# Shaping a minibinder against a Paenibacillus DUF1433 protein

Our target was a DUF1433 domain-containing protein from Paenibacillus, or possibly one domain of it: MKESEKQTYFKEAEAEAVTYLKNKYELDVVITNKELLPEMALDSIAMEGHVVEHEEQEFTISYDYEDKKIRNFGMSPAIKEAIIAKGYDPFNK

We started from this minibinder of 74 residues: MEERERLRRVLAAVREEGEEFSYLQIAPFINELHQLSDEFRRMFEEGGDPEALVDLAEIEAAHERLVAILRARQ

The predicted pose of the binder on its target:
């Protein structure tokens, strides 16, 4: 994958992750790290981040750039409690 | 078939690069192995494909390897 193509997918992945969490749980988030997965096996970008002004409310999340889908949302205890406090069920789709 | 080709690629990545996976990379691979396990279980149970049992054993071994890699880092 070319560097310019990778950066395009990184921007797309970040935007999709931010939009996903805002829509699903009303969370405003910061993405702090992005990694391209081995292209031979997976068409995904893995990301980590936290809720704005709440660095302890950490999460991980992935974006499949071929299917254009968010996957693998992983919650720290703090972000899980924040989601529950908002009235959402983080254990259900 | 497409499912075996996906499995071969995932197994190769785990075998060749697994010791170097970051924490961010391991979770998607475990999830992919789980999805592949469900697919091959259906092929065995519904499709009558006895070779799917060999594939399931390989999936389990790869999953155990990724778990072992995580534990070694703690």
């Amino acid at each position: 994958m070319k560097e310019s193509e990778k950066q395009t997918y990184f921007k797309e992945a970040e935007a999709e992750a931010v939009t996903y969490l805002k829509n699903k749980y009303e969370l405003d988030v910061v993405i702090t790290n992005k990694e391209l997965l081995p292209e031979m096996a997976l068409d995904s970008i893995a990301m980590e981040g936290h809720v704005v002004e709440h660095e302890e409310q950490e999460f991980t999340i992935s974006y499949d750039y071929e299917d254009k889908k968010i996957r693998n949302f992983g919650m720290s205890p703090a972000i899980k409690e924040a989601i529950i406090a908002k009235g959402y069920d983080p254990f259900n789709k | 078939m497409e499912e075996r080709e996906r499995l071969r690629r995932v197994l190769a990545a785990v075998r060749e690069e697994g010791e170097e996976f970051s924490y961010l990379q391991i979770a998607p691979f475990i999830n992919e192995l789980h999805q592949l396990s469900d697919e091959f279980r259906r092929m065995f149970e519904e499709g009558g494909d006895p070779e799917a049992l060999v594939d399931l054993a390989e999936i389990e071994a790869a999953h155990e390897r990724l778990v072992a890699i995580l534990r070694a880092r703690q």

The site on the target combined strands and loops. The strands offered a small Ala46 among polar residues such as Glu35, Glu48 and Thr60, along with Asp64 and Arg71. One loop, from Leu37 to Asp43, was largely hydrophobic, and another carried Asn72, Phe73 and Gly74.

All structures and binding effects here were computed, so take them as predictions, not measurements. At each step, a script made one or two mutations in the best binder so far, the running best. The starting design had no reliable placement on the target.

## The binder's helices

We began with isoleucine in place of Leu56, which was predicted to leave binding about the same. In the binder's third helix, the new side chain made no lasting contact with the target, so its shape probably mattered little. We kept the starting design.

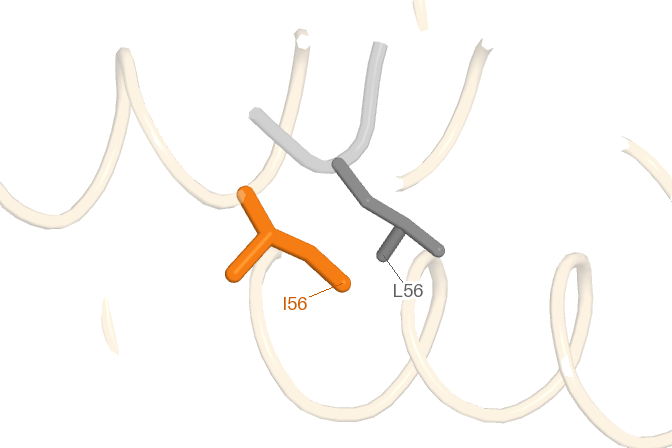
Isoleucine in place of Leu56, old side chain gray and new orange; target residues, blue in close-ups, are too distant to appear. Dashes in these pictures mark polar contacts in a single prediction; the description keeps to bonds found in a majority of the models.

Next came isoleucine in place of Arg9 and tyrosine in place of Glu16, together predicted to impair binding. Both removed charges from the first helix, but with no dependable pose before or after, contacts could not tell us why. Neither was kept.

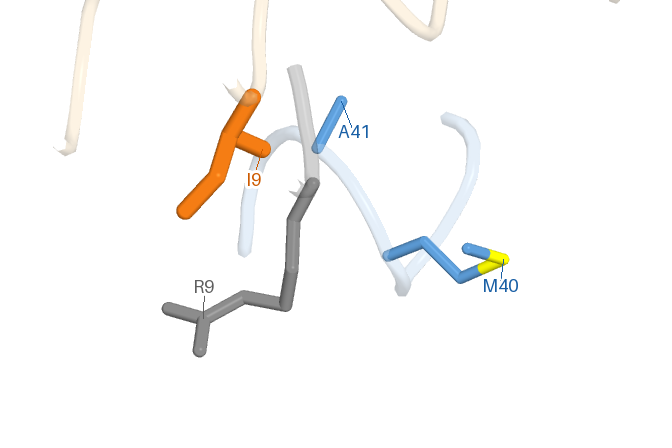
Isoleucine in place of Arg9, with the target's Met40 and Ala41.

Methionine in place of Leu24, with phenylalanine in place of Glu32, was also predicted to impair binding. This second-helix pair left the binder's placement uncertain, and we could not assign the loss to either mutation. Both were dropped.

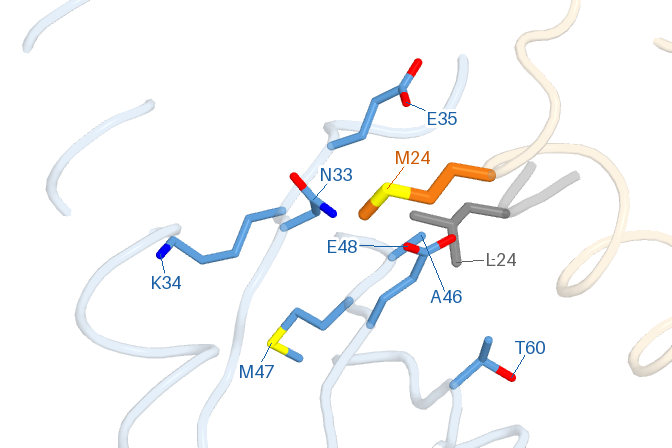
Methionine in place of Leu24, with target residues including Glu35, Ala46 and Glu48.

With methionine in place of Glu17, the prediction was again impaired binding. The first helix traded an acid for a flexible hydrophobic side chain, but there was still no trustworthy interface to interpret. The starting design remained the running best.

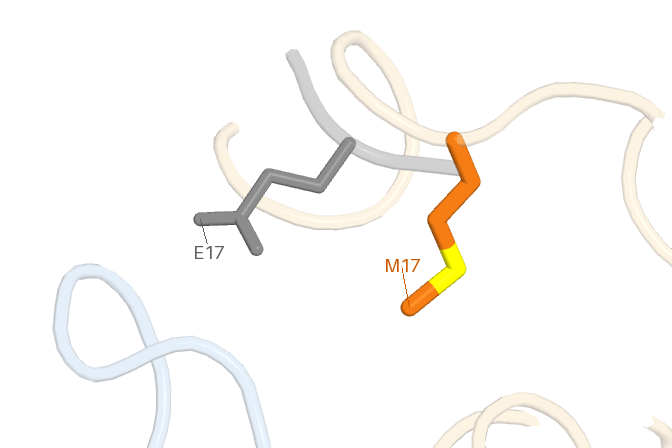
Methionine in place of Glu17, with the old binder laid onto the new pose and no target residue in range.

Lysine in place of Ala27 was predicted to improve binding. The binder now had a credible pose, with this second-helix lysine resting against the target's Asn72. Its long side chain plausibly reached a polar surface that alanine could not. This became the running best.

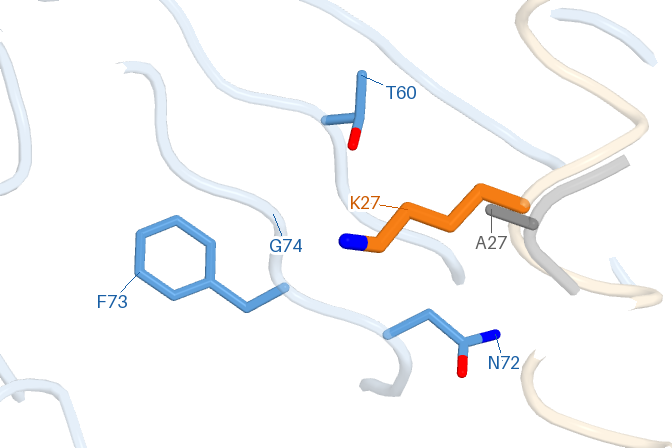
Lysine in place of Ala27, with the target's Thr60, Asn72, Phe73 and Gly74.

## Along the target's hydrophobic loop

Asparagine in place of Glu16 made no appreciable difference to predicted binding. The glutamate had only grazed the target's Met40, and the shorter, neutral asparagine found no steady partner. There was apparently little to lose, and the glutamate stayed.

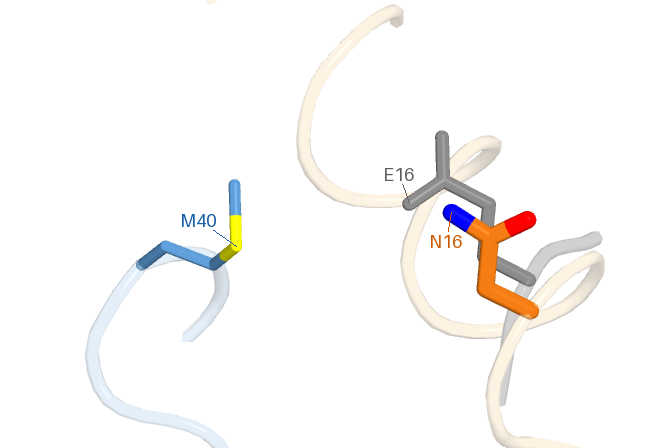
Asparagine in place of Glu16, with the target's Met40.

The next step, valine in place of Pro28, was predicted to improve binding. Proline had leaned on the target's Leu37, whereas valine sat against its Ala46. Valine restores a backbone NH to the second helix and offers a compact hydrophobic branch, and either might have helped.

Elsewhere, the binder's Arg6 met the target's Leu42, though close to its like-charged Arg71, and binder Arg9 gained a hydrogen bond to the target backbone at Glu39. Binder Glu17 left target Pro38, and binder Asn31 lost its hydrogen bond to target Asn72. We carried the valine forward.

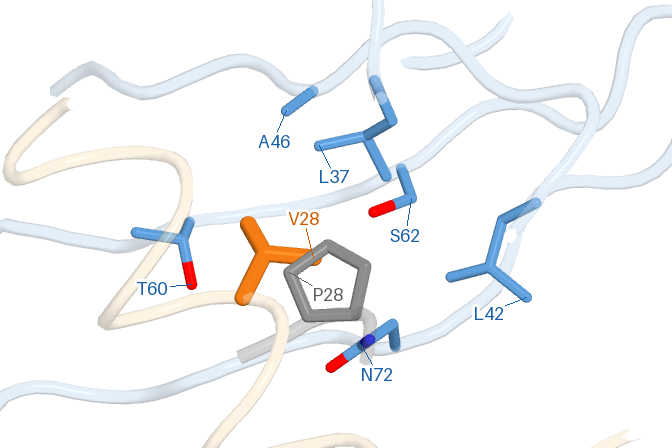
Valine in place of Pro28, with target residues including Leu37, Leu42 and Ala46.

Leucine in place of Phe29 was predicted to improve binding further. The ring had pressed against the target's Pro38, Ala41 and Leu42, while leucine only brushed its Leu37, Ala41 and Leu42. Why might less contact help? Perhaps the smaller side chain let the helices settle differently. The binder's Arg9, Glu16 and Leu24 gained packing against the target's Leu42, Met40 and Asn33, respectively, although some other packing by binder Arg6, Arg9 and Leu24 was lost. Leucine joined the running best.

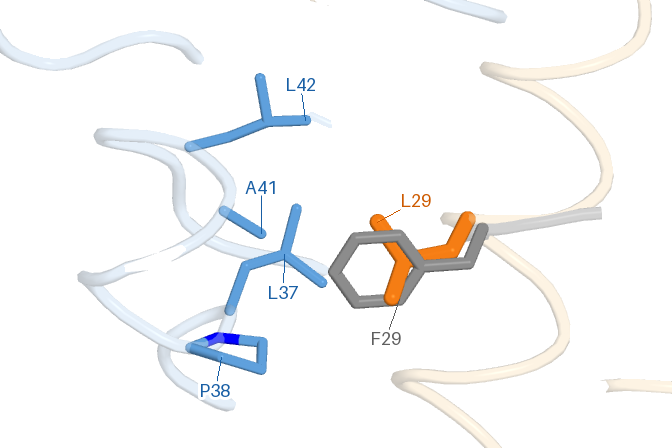
Leucine in place of Phe29, with the target's Leu37, Pro38, Ala41 and Leu42.

Methionine in place of Gln25 left predicted binding essentially unchanged. It preserved the packing against the target's Leu37 and Pro38 but gave up a hydrogen bond to the target backbone at Leu36, and binder Val28 slipped off target Leu37. That bond seemed dispensable in this exchange, but with no gain, glutamine stayed.

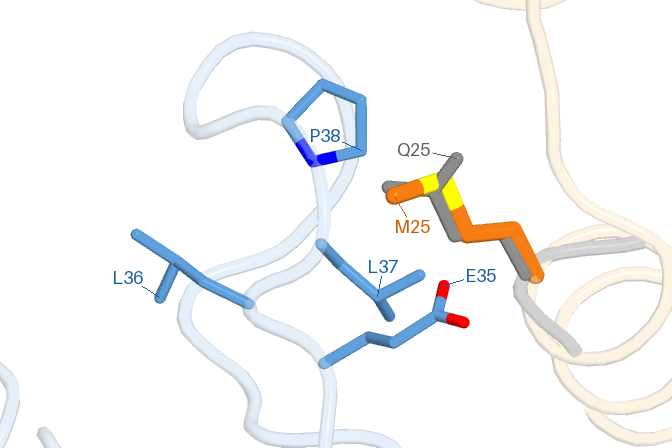
Methionine in place of Gln25, with the target's Glu35 through Pro38.

Lysine in place of Arg6, together with leucine in place of Val10, was predicted to impair binding. Lysine shifted its packing from the target's Arg71 to its Leu42, with the like charges still close. Valine had rested on that same Leu42, but the larger leucine merely skimmed target Ala41. Binder Arg9 also lost its hydrogen bond to the target's Ala41 backbone and its packing on Leu42, a possible cost of either mutation. We kept neither.

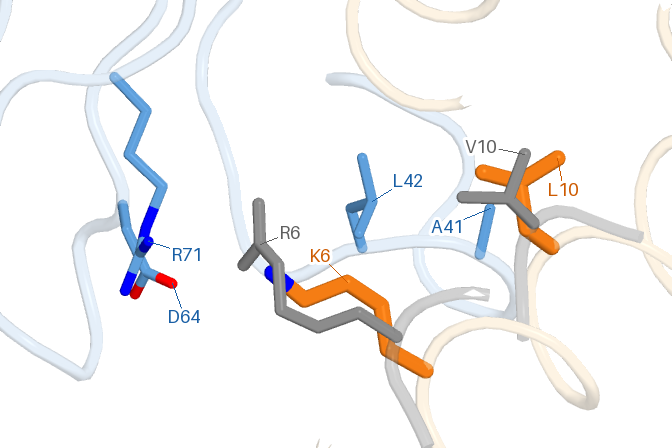
Lysine in place of Arg6 and leucine in place of Val10, with the target's Ala41, Leu42, Asp64 and Arg71.

For phenylalanine in place of Arg6, the prediction was impaired binding. The ring still touched the target's Arg71, now without the repulsion, and also reached its Leu42. Binder Glu32 even gained a salt bridge to target Arg71. These seemingly favorable contacts did not explain the result, and arginine stayed.

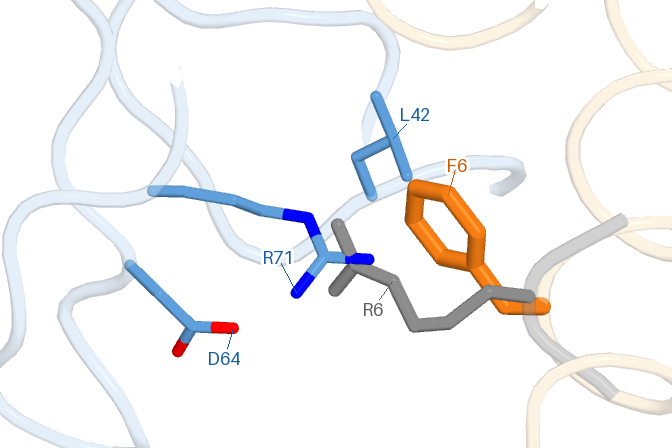
Phenylalanine in place of Arg6, with the target's Leu42, Asp64 and Arg71.

## The strand surface and its neighboring loops

Histidine in place of Leu24 was predicted to impair binding severely. From early in the second helix, leucine had lain across the target's Asn33, Glu35, Ala46, Met47 and Glu48. With histidine, the binder no longer had a reliable pose. A flat, polar ring probably fitted poorly where leucine could cover the alanine and the carbon stems of its neighbors. We retained leucine.

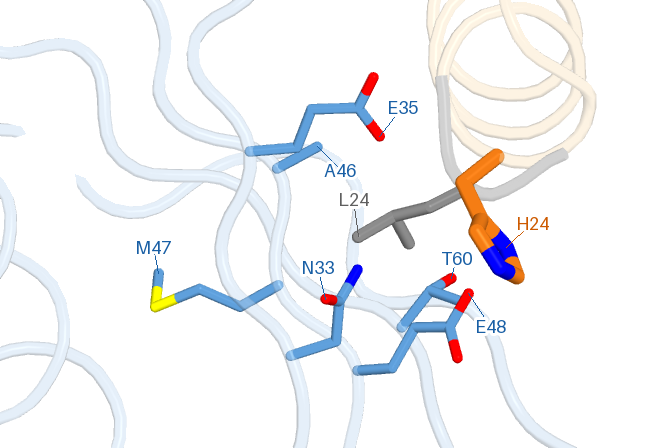
Histidine in place of Leu24, with target residues including Asn33, Glu35, Ala46 and Glu48.

Tryptophan in place of Arg9 was predicted to impair binding. Arginine had hydrogen-bonded to the target backbone at Glu39, Met40 and Ala41, packed against that loop's Ala41 and Leu42, and formed a salt bridge with its Asp43. Tryptophan offered only packing, on target Met40 and Ala41. Despite its greasy side chains, the loop apparently favored a charged donor for its backbone oxygens, and the mutation was dropped.

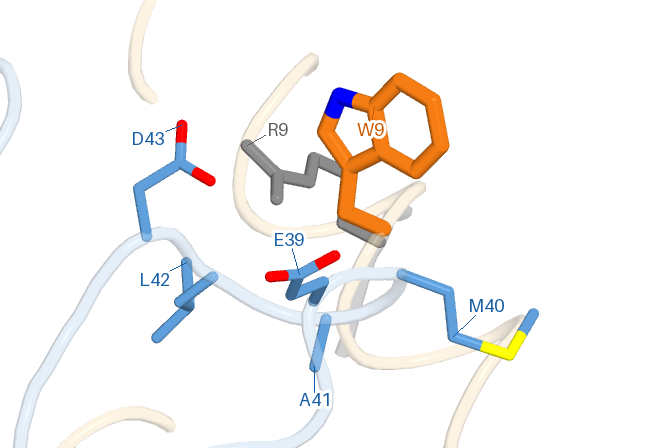
Tryptophan in place of Arg9, with the target's Glu39 through Asp43.

Then came tyrosine in place of Asn31, predicted to impair binding as well. This second-helix position exchanged a hydrogen bond to the target's Thr60 for packing against its Gly74. The ring may have been too bulky for this spot, and the running best stood.

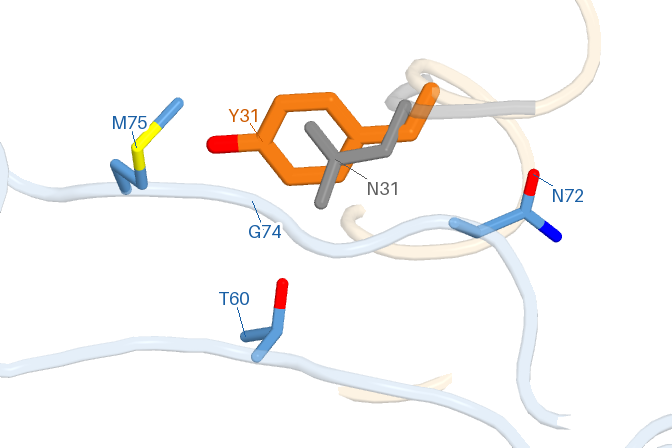
Tyrosine in place of Asn31, with the target's Thr60, Asn72, Gly74 and Met75.

With glutamate in place of Ala12, predicted binding hardly moved. The longer side chain turned a glancing touch on the target's Met40 into fuller packing, though a methionine offers nothing to pair with a charge. The first helix kept its alanine.

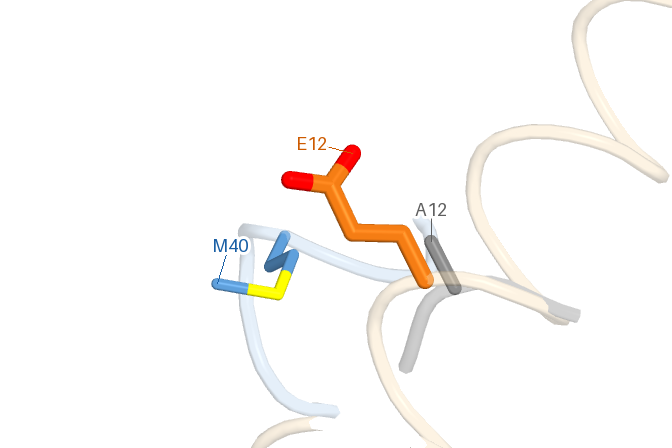
Glutamate in place of Ala12, with the target's Met40.

Isoleucine in place of Arg9, this time alone, was predicted to impair binding. It touched the target's Ala41 but supplied neither the backbone hydrogen bonds nor the salt bridge to target Asp43. Two very different hydrophobic replacements now suggested that arginine's polar head was what mattered. Arginine stayed.

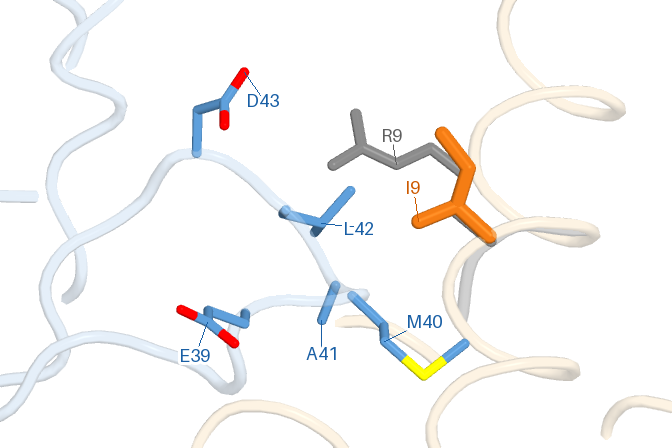
Isoleucine in place of Arg9, with the target's Glu39 through Asp43.

Threonine in place of Val28 was predicted to be about neutral for binding. In this background, both side chains lay against the target's Leu37 and Ala46. They share a small, branched shape, which seemed to count for more than the choice of methyl or hydroxyl. We stayed with valine.

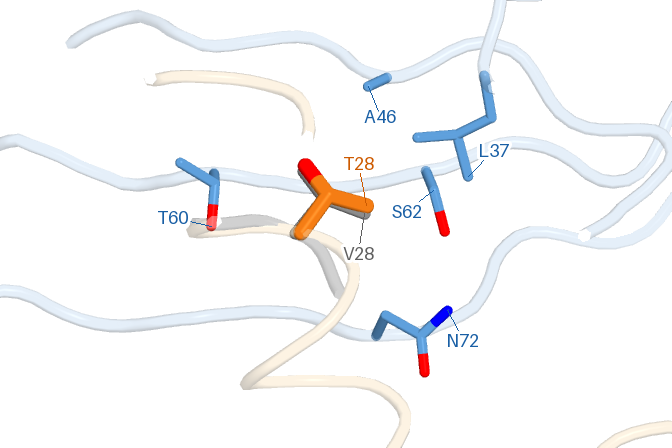
Threonine in place of Val28, with target residues including Leu37, Ala46 and Thr60.

Arginine in place of Phe21, combined with phenylalanine in place of Leu29, was predicted to impair binding sharply. From a binder loop, Phe21 had rested on the target's Pro38, a common pairing of rings, while arginine found no stable contact. The restored Phe29 pressed on target Ala41, where leucine had touched lightly. The binder's Ala13 and Glu16 lost target Met40, and its Gln25 lost the hydrogen bond to target Leu36. Lost ring packing and renewed crowding could both have contributed, and neither mutation was kept.

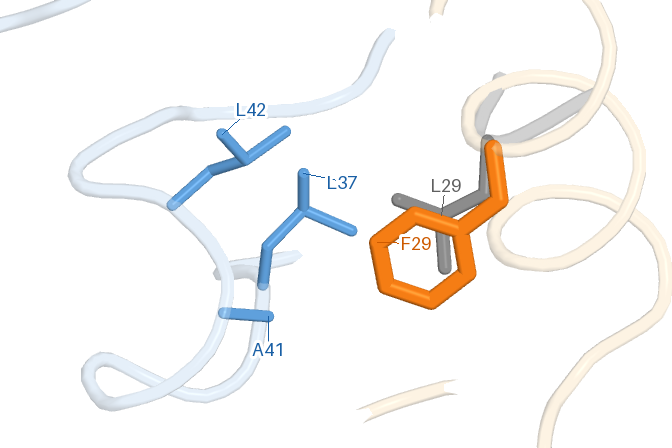
Phenylalanine in place of Leu29, with the target's Leu37, Ala41 and Leu42.

Threonine in place of Asn31, combined with phenylalanine in place of Glu32, was predicted to improve binding. Position 31 traded its hydrogen bond to the target's Thr60 for packing on target Asn72. Position 32 still touched target Leu42, and now lay against Asn72 instead of hydrogen-bonding to it. Binder Arg6 gained a salt bridge to target Asp67 and packing on Leu42, which binder Arg9 gave up, while binder Val10 reached target Ala41.

Better packing between the two target loops may have outweighed the lost hydrogen bonds, but neither mutation could take sole credit. The same phenylalanine had appeared in an unfavorable pair earlier, with a different partner and background. Both mutations were kept.

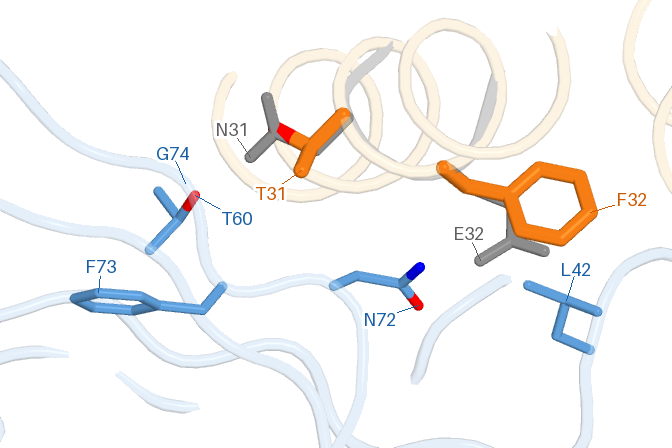
Threonine in place of Asn31 and phenylalanine in place of Glu32, with target residues including Leu42, Thr60 and Asn72.

## The interface as a whole

That step gave the overall best design, carrying Lys27, Val28, Leu29, Thr31 and Phe32. Together, these mutations were predicted to improve binding greatly over the start, with a confidently modeled interface.

Its sequence was: MEERERLRRVLAAVREEGEEFSYLQIKVLITFLHQLSDEFRRMFEEGGDPEALVDLAEIEAAHERLVAILRARQ

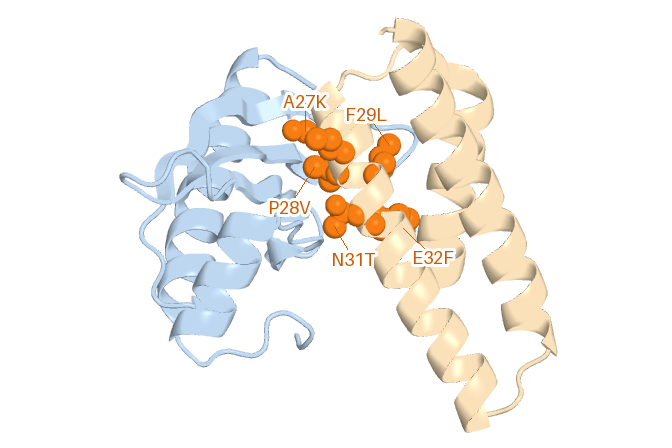
The final complex, target pale blue and binder pale orange, with side chains that differ from the start as orange spheres.

So what did this target want? Over its strands, the predictions favored an aliphatic leucine at binder position 24 and a small branched residue, valine or threonine, at 28. At 27 they favored a long, positive lysine, which ended up against the target's Thr60 and in a salt bridge with its Glu48.

Around the hydrophobic loop, they favored arginine at binder position 9, to engage the target's backbone and Asp43, and leucine over phenylalanine at 29. Arginine was also preferred at 6, where it finally paired with the target's Asp64 and Asp67. Support for the binder's valine at 10, aromatic rings at 21 and 32, and compact threonine at 31 came only from paired mutations, so it was less certain.

The predictions argued against hydrophobic replacements at binder positions 6 and 9, histidine at 24, proline at 28, and bulky rings at 29 or 31. They favored packing sized to each spot, with an arginine left in place to meet the loop's backbone.